Target, rat Diazepam-binding inhibitor-like 5: MSQVEFEMACASLKQLKGPLSDQEKLLVYSFYKQATQGDCNIPVPPATDVKAKAKWEAWMVNKGMSKMDAMRIYIAKVEELKKNETC

Starting binder, a nanobody (VHH): EVQLVESGGGLVQAGGSLRLSCAASGFTFGSIYDGWYRQAPGKQRVVVASILNPDQKIYANSVKGRFTISRDNAKNTVYLQMNSLKPEDTAVYYCARVGERGNRLYRSWGQGTQVTVSS

This is the structural model for those sequences.
């Protein structure tokens, strides 16, 4: 039910024509990781690995959100991005 | 530095209503979305509502239809309207703001406001 809607959102996201901003990429990643894997459970990467650290921090911001709630927010965000491409 | 201050909590009988406010002050970097969380005694803090924009509001199943999240950007304030309150809604309610700075996400918390629903 919610899983099917989530998978459809993932597929829809791959079909978007325009590039996502860095902010949008991180936010989508955050909800996706929380939705698929739950709370961040890996150690903080070295500060010298800037991209890994940013992804880790993005995953951490939704700690405490259930997988189902993260799926709902992910779906909502994908719908927003789809609407923004109507131009 | 951003400061989030919740208000509006209190004691209410089951079936009653409360409106929580979360006033943001100070310096806020790249605010993206806001949420309300709650933590009942002995439980983990969980999300009850999130708002990405006026058309994108997400609720936990346990509060859907009873709670409404909204944001007044002019006042930099987020609201949670809680109707048809139940004893199981008893918790400390926290607002949170997710922001972006330098391609990094961060989440800021308020100090919380107690909501107690008596049967």
């Amino acid at each position: 039910m919610s899983q099917v809607e989530f998978e459809m959102a993932c597929a829809s996201l791959k079909q978007l024509k325009g590039p996502l901003s860095d902010q949008e990429k991180l936010l989508v990643y955050s909800f996706y990781k929380q939705a698929t894997q739950g709370d961040c459970n890996i150690p903080v990467p070295p500060a010298t690995d800037v991209k890994a650290k940013a992804k880790w921090e993005a995953w951490m911001v939704n700690k405490g959100m259930s997988k189902m709630d993260a799926m709902r927010i992910y779906i909502a965000k994908v719908e927003e991005l789809k609407k923004n491409e109507t131009c | 530095e951003v400061q989030l201050v919740e208000s509006g909590g209190g004691l209410v009988q089951a079936g009653g209503s409360l409106r929580l406010s979360c006033a943001a002050s100070g310096f806020t970097f790249g605010s993206i979305y806001d949420g309300w969380y709650r933590q009942a005694p002995g439980k983990q803090r969980v999300v009850v509502a999130s708002i990405l924009n006026p058309d994108q509001k997400i609720y936990a199943n346990s509060v859907k239809g009873r709670f409404t999240i909204s944001r007044d950007n002019a006042k930099n304030t987020v609201y949670l309207q809680m109707n048809s309150l139940k004893p199981e809604d008893t918790a400390v309610y926290y607002c949170a703001r997710v922001g972006e700075r330098g391609n990094r996400l961060y989440r800021s918390w308020g100090q919380g406001t107690q909501v107690t629903v008596s049967s």

The site is largely helical. Target L26, L27, F31, A58 and V61 offer a nonpolar surface to the binder's CDR1 and CDR3, with D22, Q23, K53 and E57 as polar neighbours. Beyond the target's K63–M65 loop, a helix carrying D69, R72, I73, A76, K77 and E80 faces CDR2 and nearby framework residues.

All structures and outcomes described here are predicted by computation rather than measured. Residues are numbered sequentially along each chain, not by an antibody scheme. Each mutant is made from the best binder so far, called the reference, and compared with it.

## Mutant 1: V98I

V98I adds a methylene group to a CDR3 valine that rests against target V61. Upon this substitution, the complex is predicted to form less readily, and the starting design remains the reference. The mutant cannot be placed reliably on the target, so its contacts are unknown. The space beside target V61 may be too tight for isoleucine.

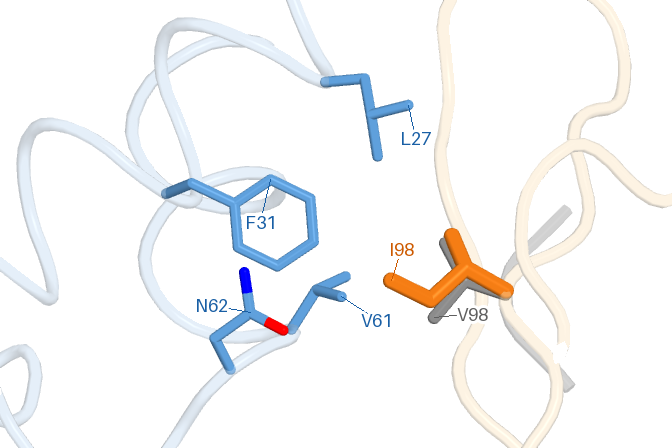
Binder V98I is shown with target L27, F31, V61 and N62, with the old side chain in gray, the new one in orange and target residues in blue. Each close-up shows one of several predicted models, with close polar atoms joined by dashes; the text follows the consensus of the predictions, so the two can differ.

## Mutant 2: Y33Q+I58H+R107L

This mutant alters all three CDRs. Binder Y33 lies against target L27 and F31 and hydrogen-bonds to N62, while binder I58 covers target R72, I73 and A76. Binder R107 touches target V61 and hydrogen-bonds to the backbone of V61 and K63.

Computed scoring places Y33Q+I58H+R107L below the reference, and it is discarded. No dependable binding geometry emerges. Loss of aromatic packing, aliphatic packing or backbone hydrogen bonds could each contribute, but their effects cannot be separated here.

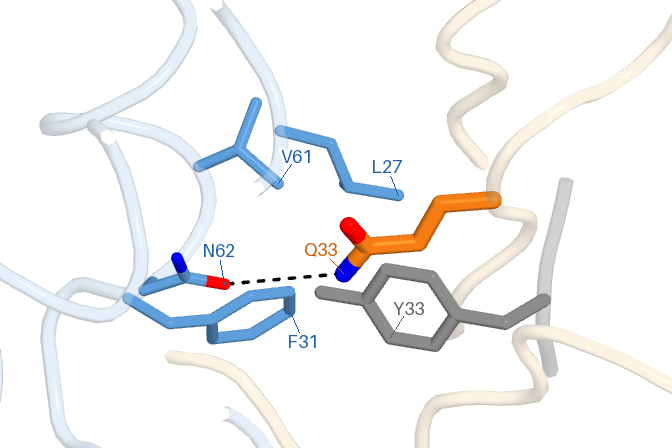
Binder Y33Q is shown with target L27, F31, V61 and N62.

## Mutant 3: L105H

L105H replaces a CDR3 leucine seated among target L26, A58 and V61. The predicted interaction suffers greatly, and leucine is retained. The modelled orientation is too uncertain to assign new contacts. All three original partners are nonpolar, so they probably offer little compensation for burying a polar imidazole ring.

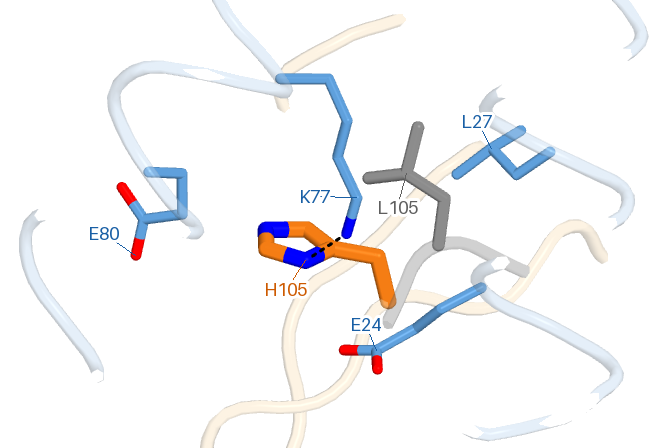
Binder L105H is shown with target E24, L27, K77 and E80, with the reference superposed on the mutant's pose.

## Mutant 4: I32L+P54G+E100S

Of the binder residues replaced here, I32 in CDR1 contacts target Q23 and L27, P54 in CDR2 has no consistent partner, and E100 in CDR3 lies against target Q23. Upon I32L+P54G+E100S, the complex is predicted to form more readily, and this mutant becomes the reference.

Binder L32 rests on target L27, binder S100 still meets target Q23, and the backbone of binder G54 hydrogen-bonds to target E80. Elsewhere, binder L52 gains contact with target A76, and binder N103 gains a hydrogen bond to target D22. Replacing proline frees a backbone NH that can donate to a carboxylate, while removing glutamate may ease repulsion near target D22. Both are plausible, but no single substitution can be credited.

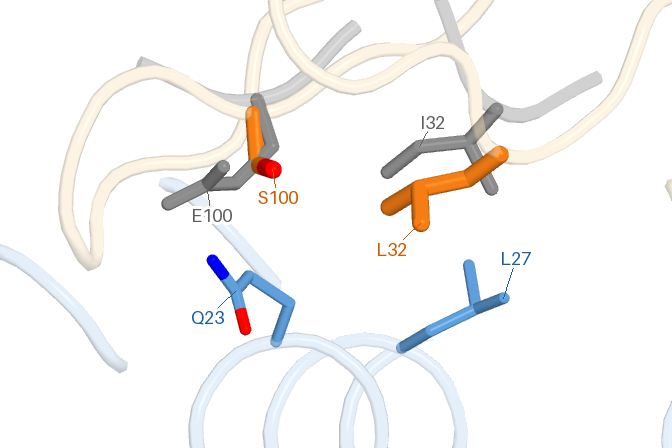
Binder I32L and E100S are shown with target Q23 and L27.

## Mutant 5: V98I

V98I is now made in the updated reference, where the valine still contacts target V61. Scoring of the modelled mutant places it far below the reference, so valine stays. Its position on the target is again unresolved. A loss in both backgrounds suggests that this position needs a close steric fit as well as hydrophobicity.

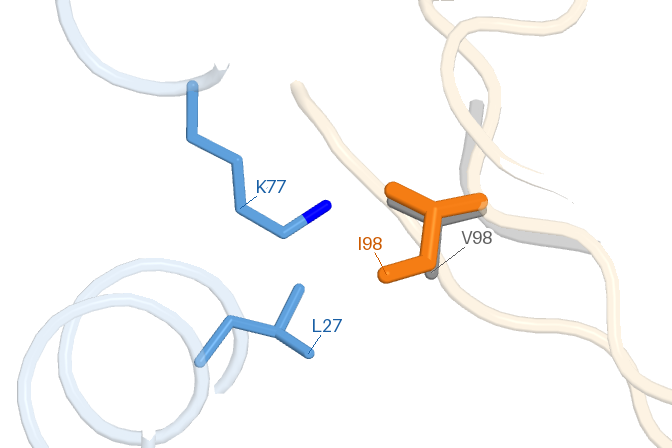
Binder V98I is shown with target L27 and K77, with the reference superposed on the mutant's pose.

## Mutant 6: Y106S

Y106S removes the ring of a CDR3 tyrosine that only grazes target V61. The predicted interaction benefits, and Y106S is carried forward. The serine makes equally marginal contact with target V61, so the contacts do not explain the gain. An indirect effect on the loop is possible.

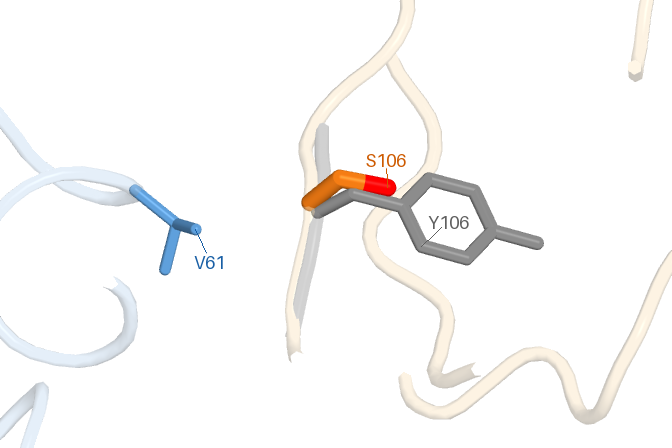
Binder Y106S is shown with target V61.

## Mutant 7: G54H

G54H adds a side chain to the CDR2 glycine whose backbone hydrogen-bonds to target E80. With this substitution, the complex is expected to form about as readily, and the reference keeps glycine.

Binder H54 preserves the backbone bond, lies against target E80 and N84, and hydrogen-bonds to the latter. The backbones of binder D55 and Q56 also engage target E80, while binder K64 comes close to the similarly charged target R72. Repulsion or desolvation may offset the added contacts.

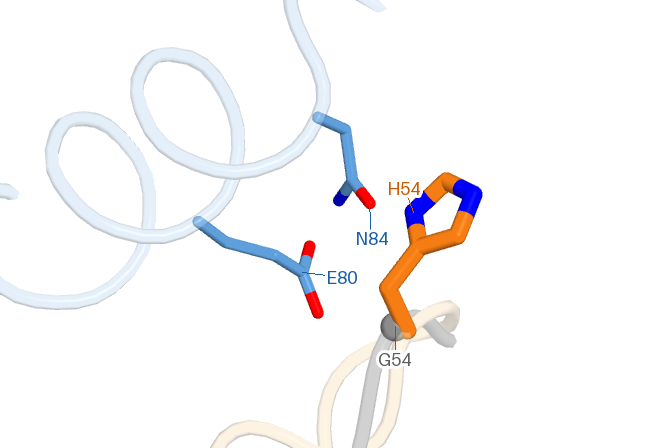
Binder G54H is shown with target E80 and N84.

## Mutant 8: N53S+Q56R+N103F

Two of the replaced residues are in CDR2, where binder N53 brushes target K77 and E80, and binder Q56 lightly contacts target A76, E79 and E80. In CDR3, binder N103 rests on target D22 and hydrogen-bonds to D22 and Q23. Computed scoring places N53S+Q56R+N103F roughly level with the reference, and it is not adopted.

Binder S53 remains peripheral. Binder R56 contacts target A76 and bonds to its backbone, but sits near the positive target K83. Binder F103 trades the asparagine's polar contacts for packing against target V50 and A54, and binder R107 gains contact with target N62. These gains and losses may cancel.

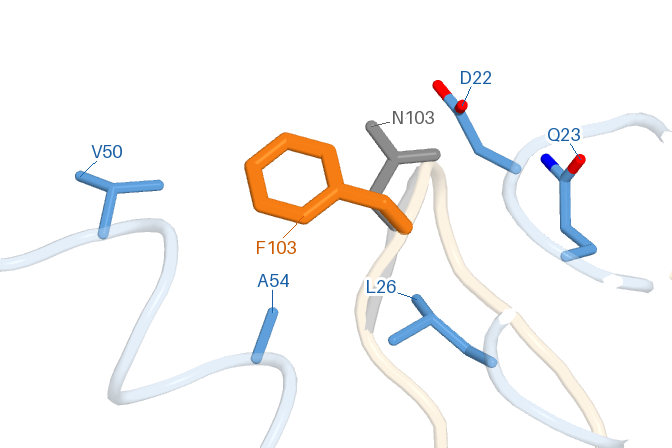
Binder N103F is shown with target D22, Q23, L26, V50 and A54.

## Mutant 9: I58V+N103S+S106I

This mutant shortens binder I58, which covers target R72, I73 and A76, and binder N103, which bonds to target D22 and Q23. It also enlarges binder S106, which scarcely reaches target V61. The predicted interaction suffers severely, and the reference stands. No trustworthy arrangement of the complex is obtained. Trimming two contacting side chains may weaken both CDR2 and CDR3 attachment, although the isoleucine at binder position 106 could also be responsible.

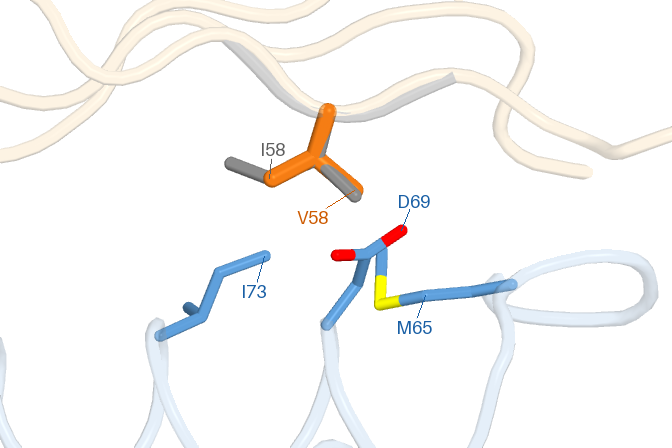
Binder I58V is shown with target M65, D69 and I73, with the reference superposed on the mutant's pose.

## Mutant 10: R104N

R104N replaces a CDR3 arginine that forms a salt bridge with target E57 but also lies near the positive target K53. Upon R104N, the complex is predicted to form less readily, and arginine is kept.

Binder N104 touches and hydrogen-bonds to target E57. Binder S100 gains a hydrogen bond to target Q23, but binder G102 loses its backbone bond to that residue, and binder N103 releases target D22. The salt bridge apparently outweighs the nearby repulsion and may help position the neighbouring loop residues.

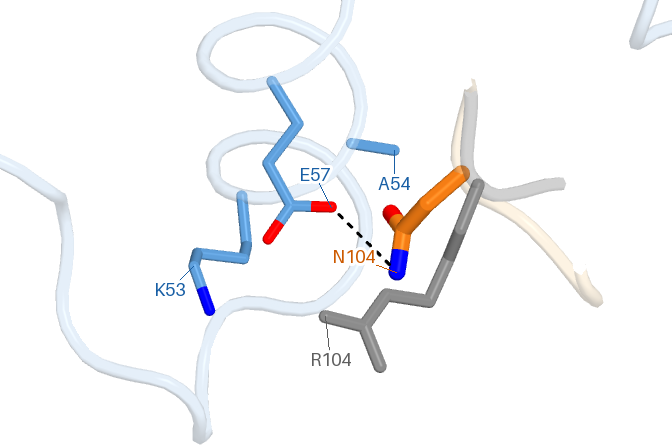
Binder R104N is shown with target K53, A54 and E57.

## Mutant 11: R107E

R107E reverses the charge of the CDR3 residue that rests on target V61 and bonds to the target backbone at V61 and K63. Scoring of the prediction places it far below the reference, which is unchanged. The mutant's contacts cannot be assigned with confidence. Arginine can donate hydrogen bonds to backbone carbonyls, whereas a carboxylate cannot, which probably contributes to the loss.

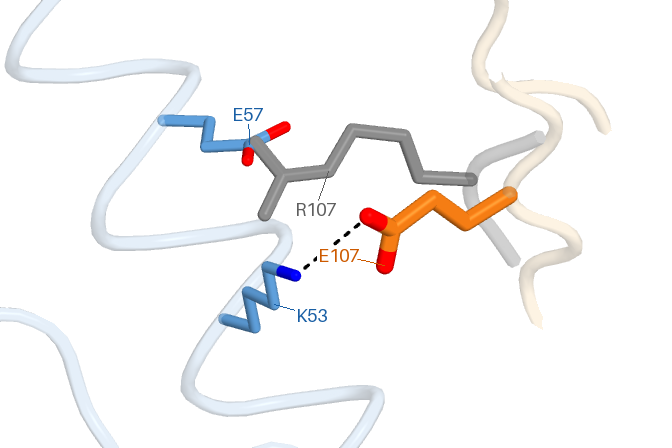
Binder R107E is shown with target K53 and E57, with the reference superposed on the mutant's pose.

## Mutant 12: L52E

L52E puts an acid in place of the CDR2 leucine lying across target A76, K77 and E80. The modelled interaction suffers heavily, and leucine remains.

Binder E52 keeps contact with target K77 but sits near the negative target E80. Binder V47, I58 and G102 lose contacts with target D69, A76 and Q23, respectively. Binder N61 and S100 gain hydrogen bonds to target R72 and Q23, respectively, and binder K64 approaches the like charge of target R72. Lost nonpolar packing and repulsion between the acids are the likely causes.

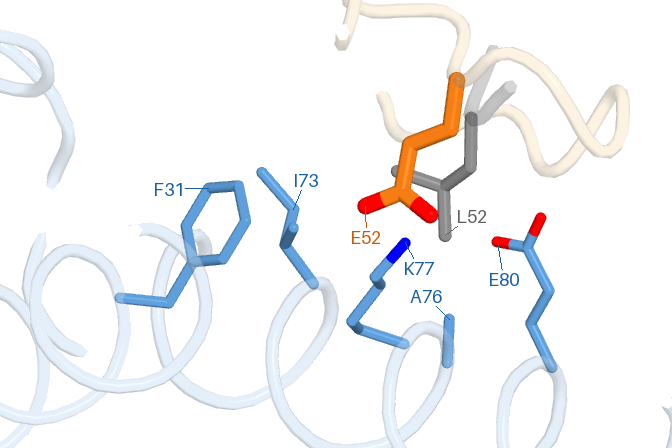
Binder L52E is shown with target F31, I73, A76, K77 and E80.

## Mutant 13: Q56S

Q56S shortens the CDR2 glutamine that skims target A76, E79 and E80. With serine here, the complex is predicted to form more readily, and the mutant becomes the reference. Binder S56 hydrogen-bonds to target E80 through both backbone and side chain, and the backbone of binder D55 joins in. A hydroxyl close to the main chain probably helps the loop gather its donors around the carboxylate.

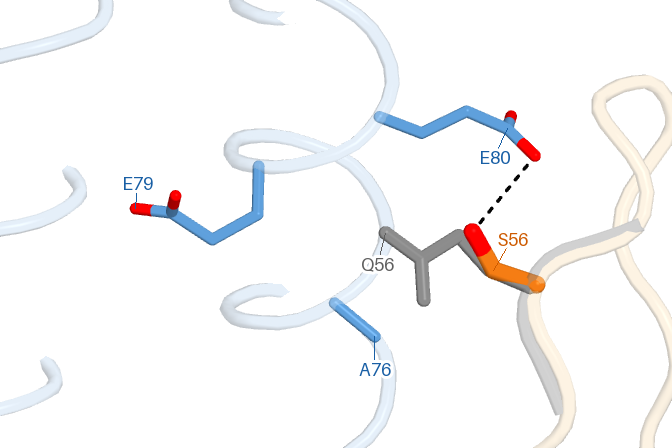
Binder Q56S is shown with target A76, E79 and E80.

## Mutant 14: S106F

S106F places an aromatic ring at the CDR3 position where serine has only glancing contact with target V61. Computed scoring puts it about level with the reference, so serine is retained. Binder F106 hardly touches target V61, although binder L105 gains contact with that residue. Because phenylalanine is tolerated, removal of bulk alone is unlikely to explain the earlier gain from Y106S.

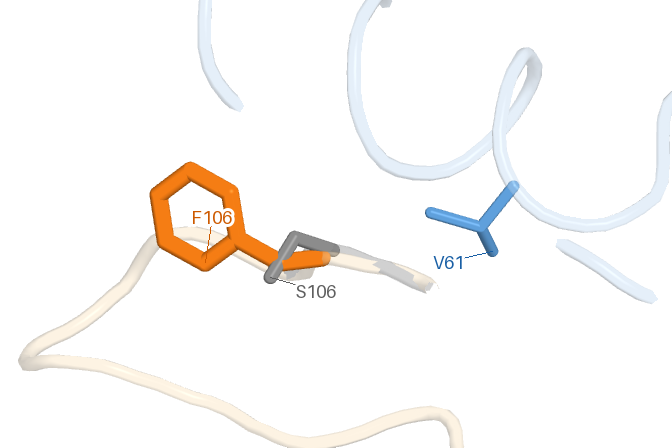
Binder S106F is shown with target V61.

## Final design and target preferences

The best design is mutant 13, which carries I32L+P54G+Q56S+E100S+Y106S. It is predicted to bind far better than the starting nanobody, and its interface is modelled with confidence.

Final sequence: EVQLVESGGGLVQAGGSLRLSCAASGFTFGSLYDGWYRQAPGKQRVVVASILNGDSKIYANSVKGRFTISRDNAKNTVYLQMNSLKPEDTAVYYCARVGSRGNRLSRSWGQGTQVTVSS

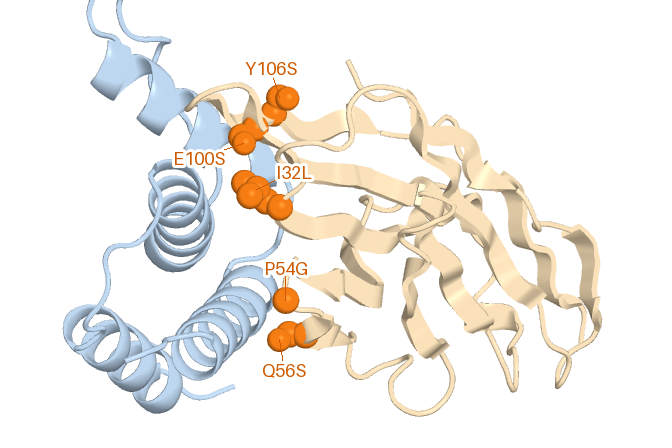
The whole final complex is shown with the target in pale blue, the binder in pale orange and the side chains that differ from the start as orange spheres.

Around target L26, L27, A58 and V61, the predictions favor closely fitting nonpolar side chains, notably binder V98 and L105. Binder L32 and Y33 extend this surface, although neither is tested alone. Arginine is favored at binder position 104, for a salt bridge to target E57, and at 107, for hydrogen bonds to the target backbone.

Along the target's D69–E80 helix, the predictions favor leucine at binder position 52, with binder I58 supplying further packing that is varied only in combination. Target E80 is best served by the backbone donors of binder positions 54–56 together with a serine hydroxyl at 56. Binder position 54 accepts glycine or histidine, and the peripheral position 106 accepts serine or phenylalanine.

In the binder, the predictions disfavor enlarging V98 to isoleucine, placing a polar ring at 105, removing the charge at 104, and introducing an acid at 52 or 107. Additional contacts alone do not ensure better predicted binding.